Scientist: The target is a Bacteroides glycosyltransferase family 2 protein, or part of one: MNVPKLSVIIPFYNASQFLRRSLDSVMKQTFKDIEVILVNDGSTDNSQDIAAEYLDSSLFVMLINVKRGGGE

The starting binder is a nanobody, numbered sequentially like the target: QVQLVETGGGLVQAGGSLRLSCAASGSTFSDLTMGWFRQAPGKEREFVATISGGGDTAYYADSVKGRFTISRDNGKNMVYLQMHSLKPEDTAIYYCAALYGVISRSERKYDYWGQGTQVTVSS

Predicted complex (target, then binder):
């Protein structure tokens, strides 16, 4: 499996109203050799659950192992 | 550099319970996202569950949600999969896997893999 040549960081905070549309658009891009790193910046709504729906795809990962209150 | 060893597999009747364990060796277990994947004969390996390094975030495949629980003990470098209400379709080799710093449900993102443990659920 090839290592991605580019990592794209998408931070989100309380984005439940638009996050699905945004990530669906990213899913439709076919630029190969990229990885998208989703960063939950302390959301209090269901934004993280929405983001997690996309983690079945090898295009997305979500940044974990940081303390609550922001992405690192 | 990270070594993973699964234990706890076996034969169980439908409706039964089983707990899988995965021992990790190597540095900095709390930085590792841990996951369980499974592969039934003739099928592709599929995601089962994942848990963040701190243990505060876990995700499950829809097919196991409500029946399986992933947990970890960072003091013992162990991750567990508690399985309840087992069904014949849960029969598979179960693999422990690890990934630094991020969480994913895609097997392609996990860098370290155990050898697997067989779970067989009889009807």
């Amino acid at each position: 499996m090839n290592v991605p040549k580019l990592s794209v960081i998408i931070p989100f905070y309380n984005a439940s109203q638009f996050l699905r549309r945004s990530l669906d658009s990213v899913m439709k891009q076919t630029f190969k050799d990229i990885e998208v790193i989703l960063v939950n910046d302390g959301s209090t709504d269901n934004s993280q659950d929405i983001a997690a729906e996309y983690l079945d795809s090898s295009l997305f990962v979500m940044l974990i192992n940081v303390k609550r209150g922001g992405g690192e | 550099q990270v070594q993973l060893v699964e234990t706890g597999g076996g034969l169980v009747q439908a409706g039964g319970s089983l707990r899988l364990s995965c021992a990790a060796s190597g540095s900095t277990f709390s930085d590792l996202t841990m996951g369980w994947f499974r592969q039934a004969p003739g099928k592709e390996r599929e995601f089962v569950a994942t848990i963040s390094g701190g243990g505060d975030t876990a995700y499950y495949a829809d097919s196991v949600k409500g029946r399986f629980t992933i947990s970890r003990d960072n003091g013992k470098n162990m991750v567990y999969l508690q399985m309840h209400s087992l069904k014949p379709e849960d029969t598979a080799i179960y693999y422990c896997a690890a990934l630094y710093g991020v969480i994913s449900r895609s097997e392609r993102k996990y860098d370290y893999w155990g050898q697997g443990t067989q779970v067989t659920v009889s009807s």

Colleague: All structures and binding effects here are computational predictions, with no experimental measurements behind them.

Scientist: The first round changes T to S at position 57, in the binder's CDR2, where threonine rests against target I64. Does the modelled complex tighten or loosen?

Colleague: Neither; its predicted strength is about the same. Serine gives up I64 but hydrogen-bonds to target Q48, perhaps an even trade. The starting design remains the parent.

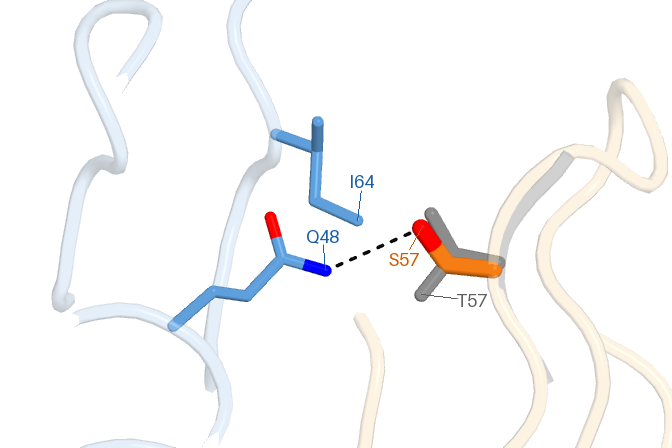
T to S at position 57 near target Q48 and I64, with the old side chain gray, the new one orange and target residues blue. Here and below, any dashes link polar atoms that lie close in one sampled model; the text goes by what most predictions agree on, which may be fewer bonds.

Scientist: In CDR3, V102 lies against target strand residues V61, M62 and L63. Estimate how V to T at position 102 affects binding.

Colleague: It likely maintains binding. Threonine touches the same residues, probably because it shares valine's branched shape. The parent keeps valine.

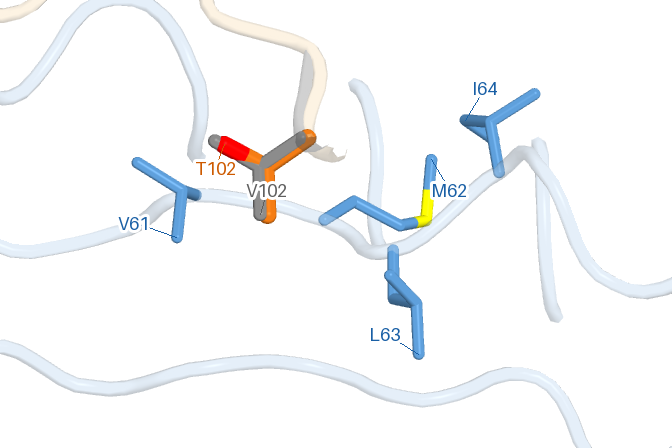
V to T at position 102, beside target V61 through I64.

Scientist: R108 in CDR3 touches target M1 and S58. With R to K at position 108, is binding more or less avid?

Colleague: About equally avid, by prediction. Lysine keeps S58 and loses M1, suggesting that the M1 contact matters little. Arginine stays.

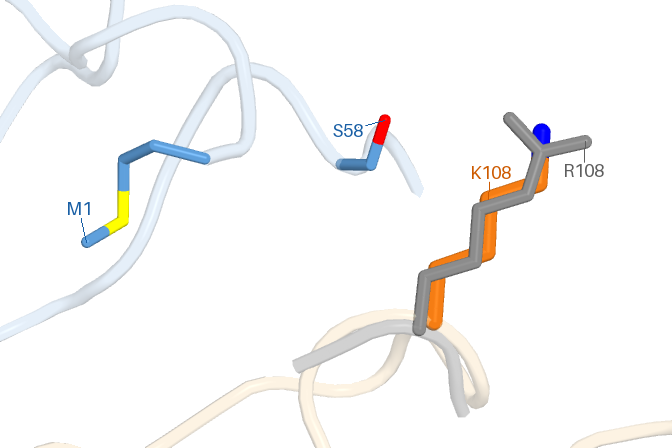
R to K at position 108, with target M1 and S58.

Scientist: R105 in CDR3 touches target L55 and D56, with a backbone hydrogen bond to L55 and a salt bridge to D56. Does R to F at position 105 give a tighter hold?

Colleague: Seemingly yes; the predicted grip improves, and this becomes the parent. Phenylalanine loses the salt bridge but keeps the backbone bond and both neighbours, and adds target A52. Covering this nonpolar end of the helix may be worth more than an exposed charge pair.

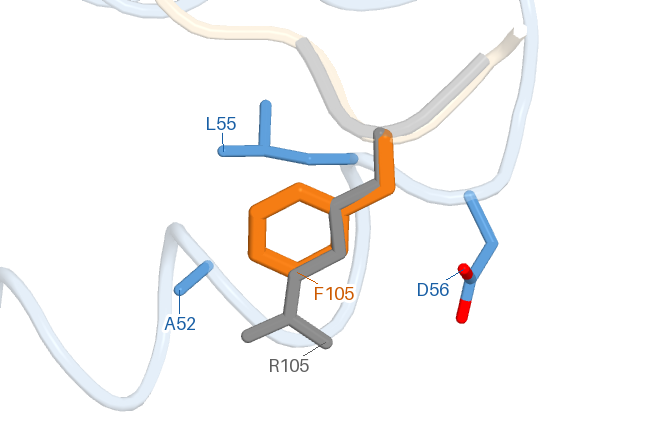
R to F at position 105, with target A52, L55 and D56.

Scientist: The binder's Y59, in CDR2, hydrogen-bonds to target Q48 and leans on target A52 and M62. Does Y to R at position 59 tighten or loosen the complex?

Colleague: It loosens the modelled complex, so tyrosine stays. Arginine still touches A52 and forms a salt bridge with target D49, but leaves Q48 and M62. The charge pair apparently cannot replace the ring's fit between helix and strand.

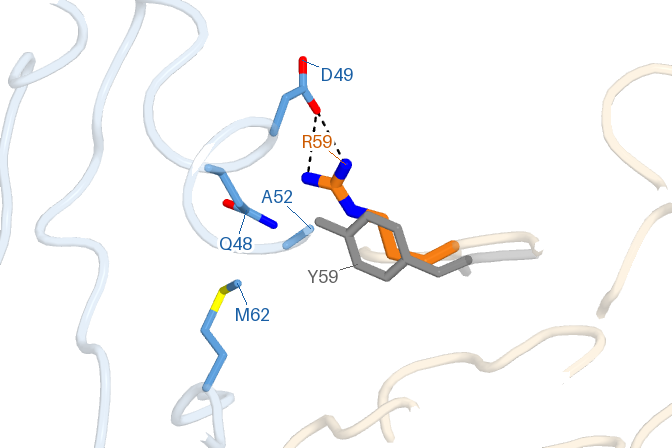
Y to R at position 59, among target Q48, D49, A52 and M62.

Scientist: The parent's F105 covers target A52, L55 and D56. What is your estimate for F to K at position 105?

Colleague: Binding is likely maintained, and the parent keeps phenylalanine. Lysine preserves the L55 and D56 contacts and hydrogen-bonds to the A52 backbone. A ring therefore seems optional. Both residues reach A52, but the contacts don't fully explain why arginine fares worse.

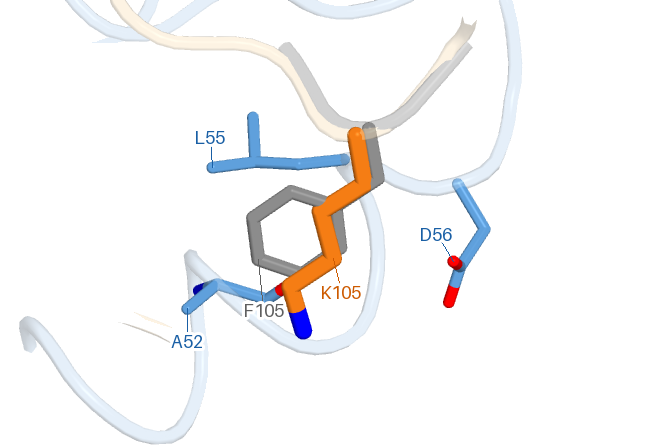
F to K at position 105, with target A52, L55 and D56.

Scientist: In this parent, R108 touches only target S58. Does R to F at position 108 make binding more or less avid?

Colleague: Predicted avidity is similar. Phenylalanine finds no lasting contact, so this position probably contributes little. The substitution is not kept.

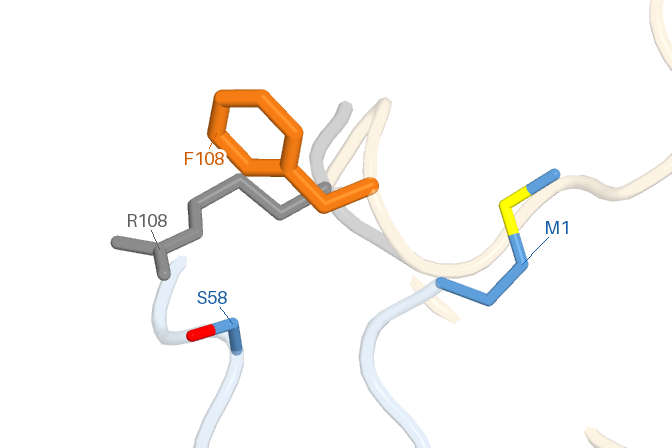
R to F at position 108, shown with target M1 and S58.

Scientist: I103 in CDR3 sits against target I64, and its backbone hydrogen-bonds to target M62. Does I to Q at position 103 strengthen the hold?

Colleague: Seemingly not; the predicted grip loosens greatly, and isoleucine stays. Glutamine retains both contacts, but binder T57 loses I64 and binder Y59 loses M62. A polar amide probably suits this hydrophobic patch poorly and unsettles the surrounding packing.

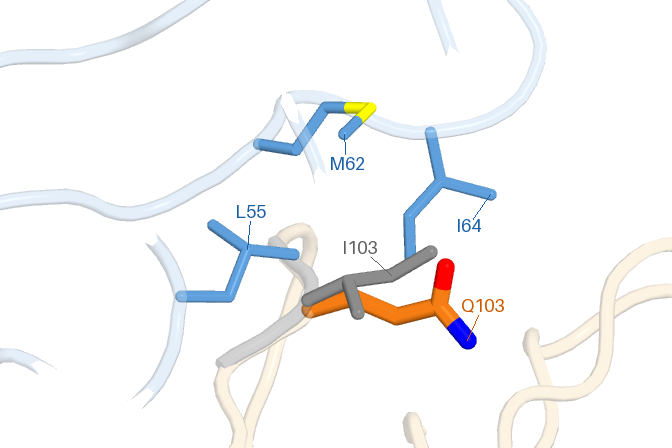
I to Q at position 103, with target L55, M62 and I64.

Scientist: K109 in CDR3 forms a salt bridge with target E35, hydrogen-bonds to the target's S58 backbone, and touches S58 and V61. Does K to Y at position 109 tighten or loosen things?

Colleague: Predicted binding is far looser, so lysine stays. The variant has no reliable placement on the target, leaving its contacts unknown. Presumably a bulky neutral ring cannot replace a slender chain whose positive tip serves both E35 and a backbone oxygen.

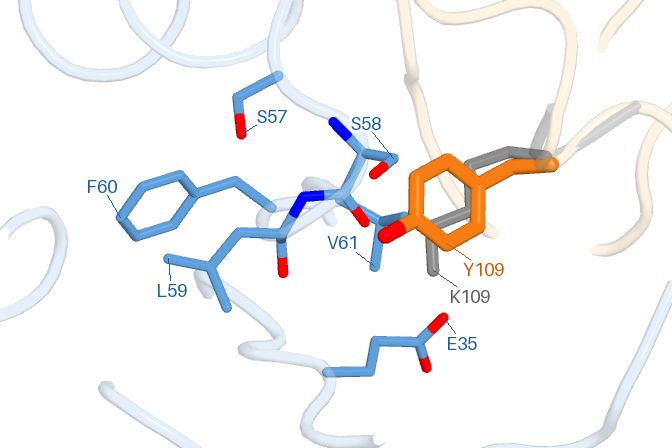
K to Y at position 109, laid onto the parent's pose near target E35, S58 and V61.

Scientist: E107 in CDR3 has no persistent target contact. Would E to M at position 107 improve, impair or maintain binding?

Colleague: It likely maintains it. Methionine also stays clear of the target, which may explain why, although neighbouring contacts shift. The parent is unchanged.

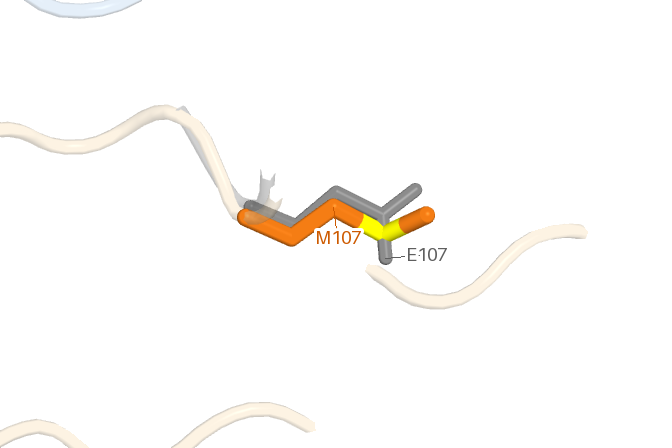
E to M at position 107, with no target residue close enough to draw.

Scientist: Back to binder Y59, which spans target Q48, A52 and M62. How avidly does the variant with Y to I at position 59 bind?

Colleague: Far less avidly, by prediction, and it is dropped. Isoleucine only grazes Q48 and M62. Being hydrophobic seems insufficient without the ring's reach and flat face.

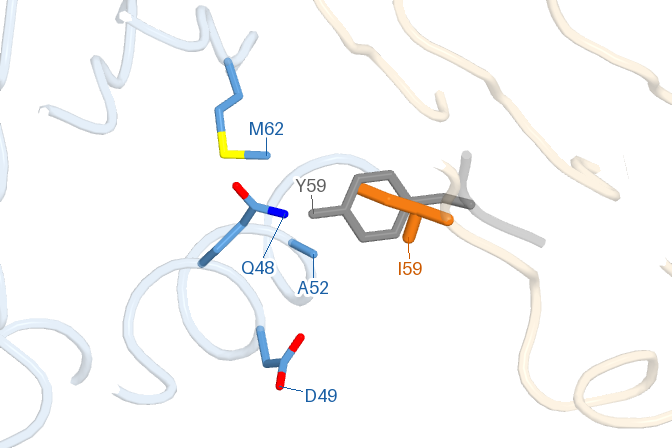
Y to I at position 59, among target Q48, D49, A52 and M62.

Scientist: D111 in CDR3 just brushes target M1. Does D to S at position 111 hold the target more tightly?

Colleague: Seemingly not; the modelled grip stays similar. Serine makes no regular contact, and there was probably little to lose. Aspartate remains.

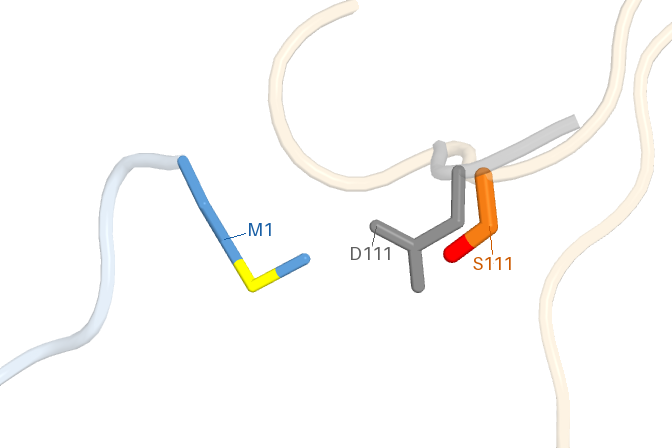
D to S at position 111, near target M1.

Scientist: The binder's S52, in CDR2, touched target I64 at the start but has no stable contact in this parent. Does S to W at position 52 tighten or loosen the complex?

Colleague: It tightens the modelled complex and joins F105 in the new parent. Tryptophan lies against target I64 and V66, while binder I103 gains contacts with target L55 and M62. The large ring plausibly covers nonpolar surface that serine leaves bare.

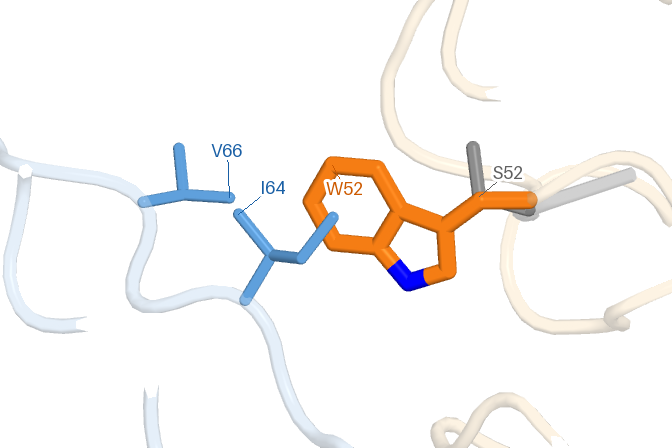
S to W at position 52, with target I64 and V66.

Scientist: S106 in CDR3 now touches target S58. What do you expect from S to Y at position 106?

Colleague: It likely maintains binding, so serine stays. Tyrosine touches target D56, S57 and S58, and its backbone hydrogen-bonds to target L55. The added contacts bring no clear predicted gain, perhaps because this polar loop offers little hydrophobic surface.

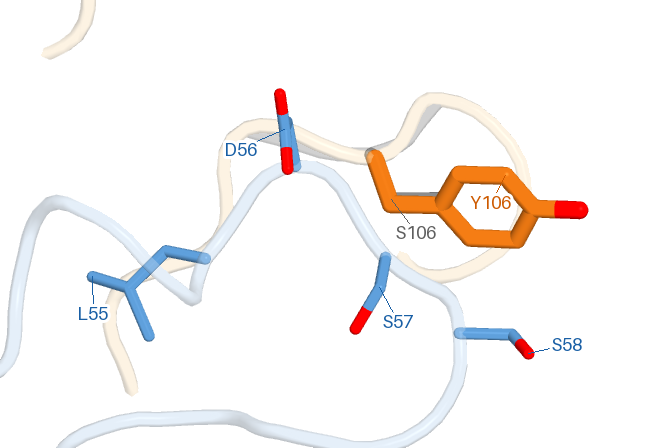
S to Y at position 106, along target L55 through S58.

Scientist: Binder Y59 still meets target Q48, A52 and M62. Is binding more or less avid with Y to T at position 59?

Colleague: Much less avid in the model, so tyrosine is retained. Threonine loses steady contact, binder W52 leaves target V66, and binder T57 leaves target I64. Binder G101 gains a backbone bond to I64, apparently too little compensation for a side chain that falls short.

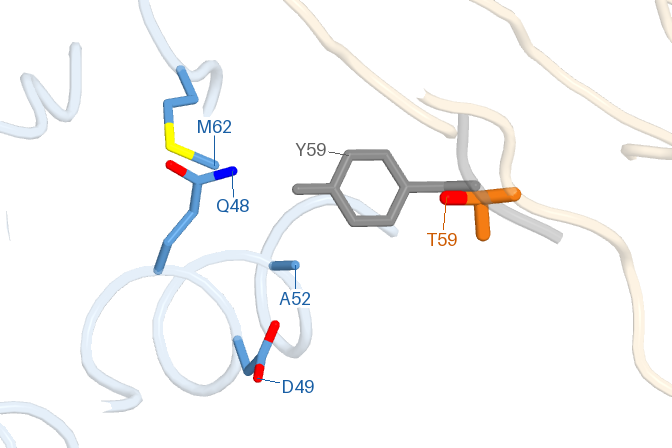
Y to T at position 59, shown with target Q48, D49, A52 and M62.

Scientist: Y to F at position 59 removes the hydroxyl from the residue that hydrogen-bonds to target Q48. Is the hold tighter?

Colleague: Seemingly not; the predicted grip is similar, and tyrosine stays. Phenylalanine rests on target Q48, A52 and M62 without that bond. Alongside arginine, isoleucine and threonine, this suggests that the ring is what counts.

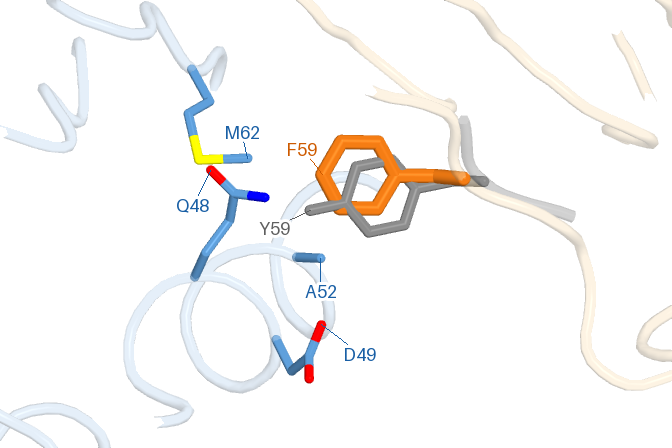
Y to F at position 59, among target Q48, D49, A52 and M62.

Scientist: S104 in CDR3 only skims target L55, F60 and V61. Does S to R at position 104 tighten or loosen the complex?

Colleague: It loosens it greatly in the prediction and is not kept. No dependable binding arrangement emerges, so the cause is uncertain. Serine may occupy a tight, largely nonpolar space that cannot take a long charged chain.

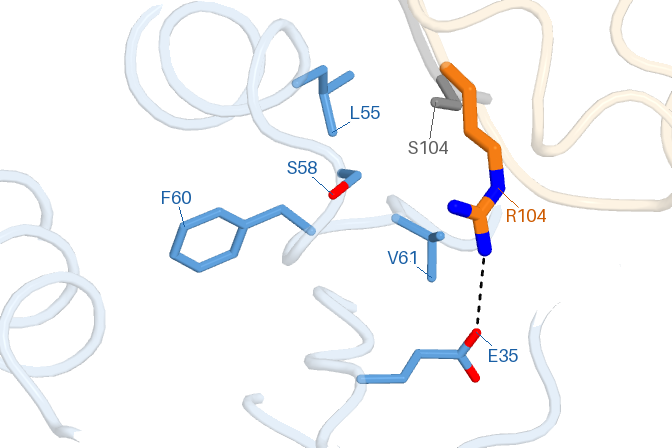
S to R at position 104, shown with target E35, L55, S58, F60 and V61.

Scientist: Which design is best overall?

Colleague: The one with R to F at position 105 and S to W at position 52. It is predicted to bind far better than the start, with moderate confidence in its interface.

Its sequence is: QVQLVETGGGLVQAGGSLRLSCAASGSTFSDLTMGWFRQAPGKEREFVATIWGGGDTAYYADSVKGRFTISRDNGKNMVYLQMHSLKPEDTAIYYCAALYGVISFSERKYDYWGQGTQVTVSS

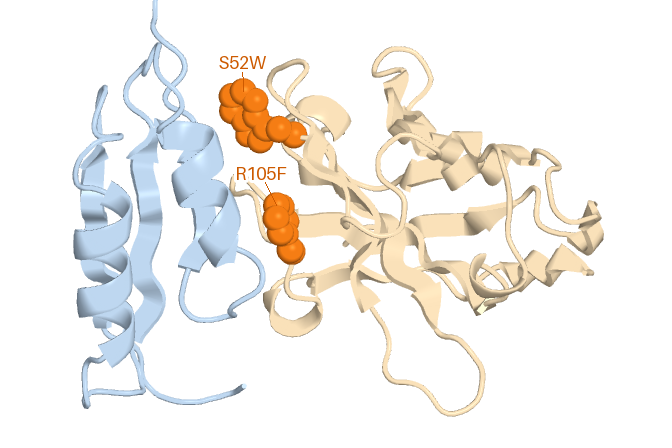
The final complex, with the target pale blue, the binder pale orange and the substituted side chains at positions 52 and 105 as orange spheres.

Scientist: What does this target want from a binder?

Colleague: The predictions favor covering its strand from V61 to I64, nearby V66, and the helix face at A52 and L55. On the binder, that means a large hydrophobic ring at 52, tyrosine or phenylalanine at 59, and a nonpolar residue at 103 with its backbone bonded to target M62. Valine or threonine suits 102, phenylalanine or lysine suits 105, and lysine at 109 pairs with target E35.

Binder positions 57, 106, 107, 108 and 111 tolerate the substitutions tried without clear gain. The predictions argue against losing the ring at 59, putting a polar amide at 103, replacing lysine with tyrosine at 109, or introducing a long charged chain at 104.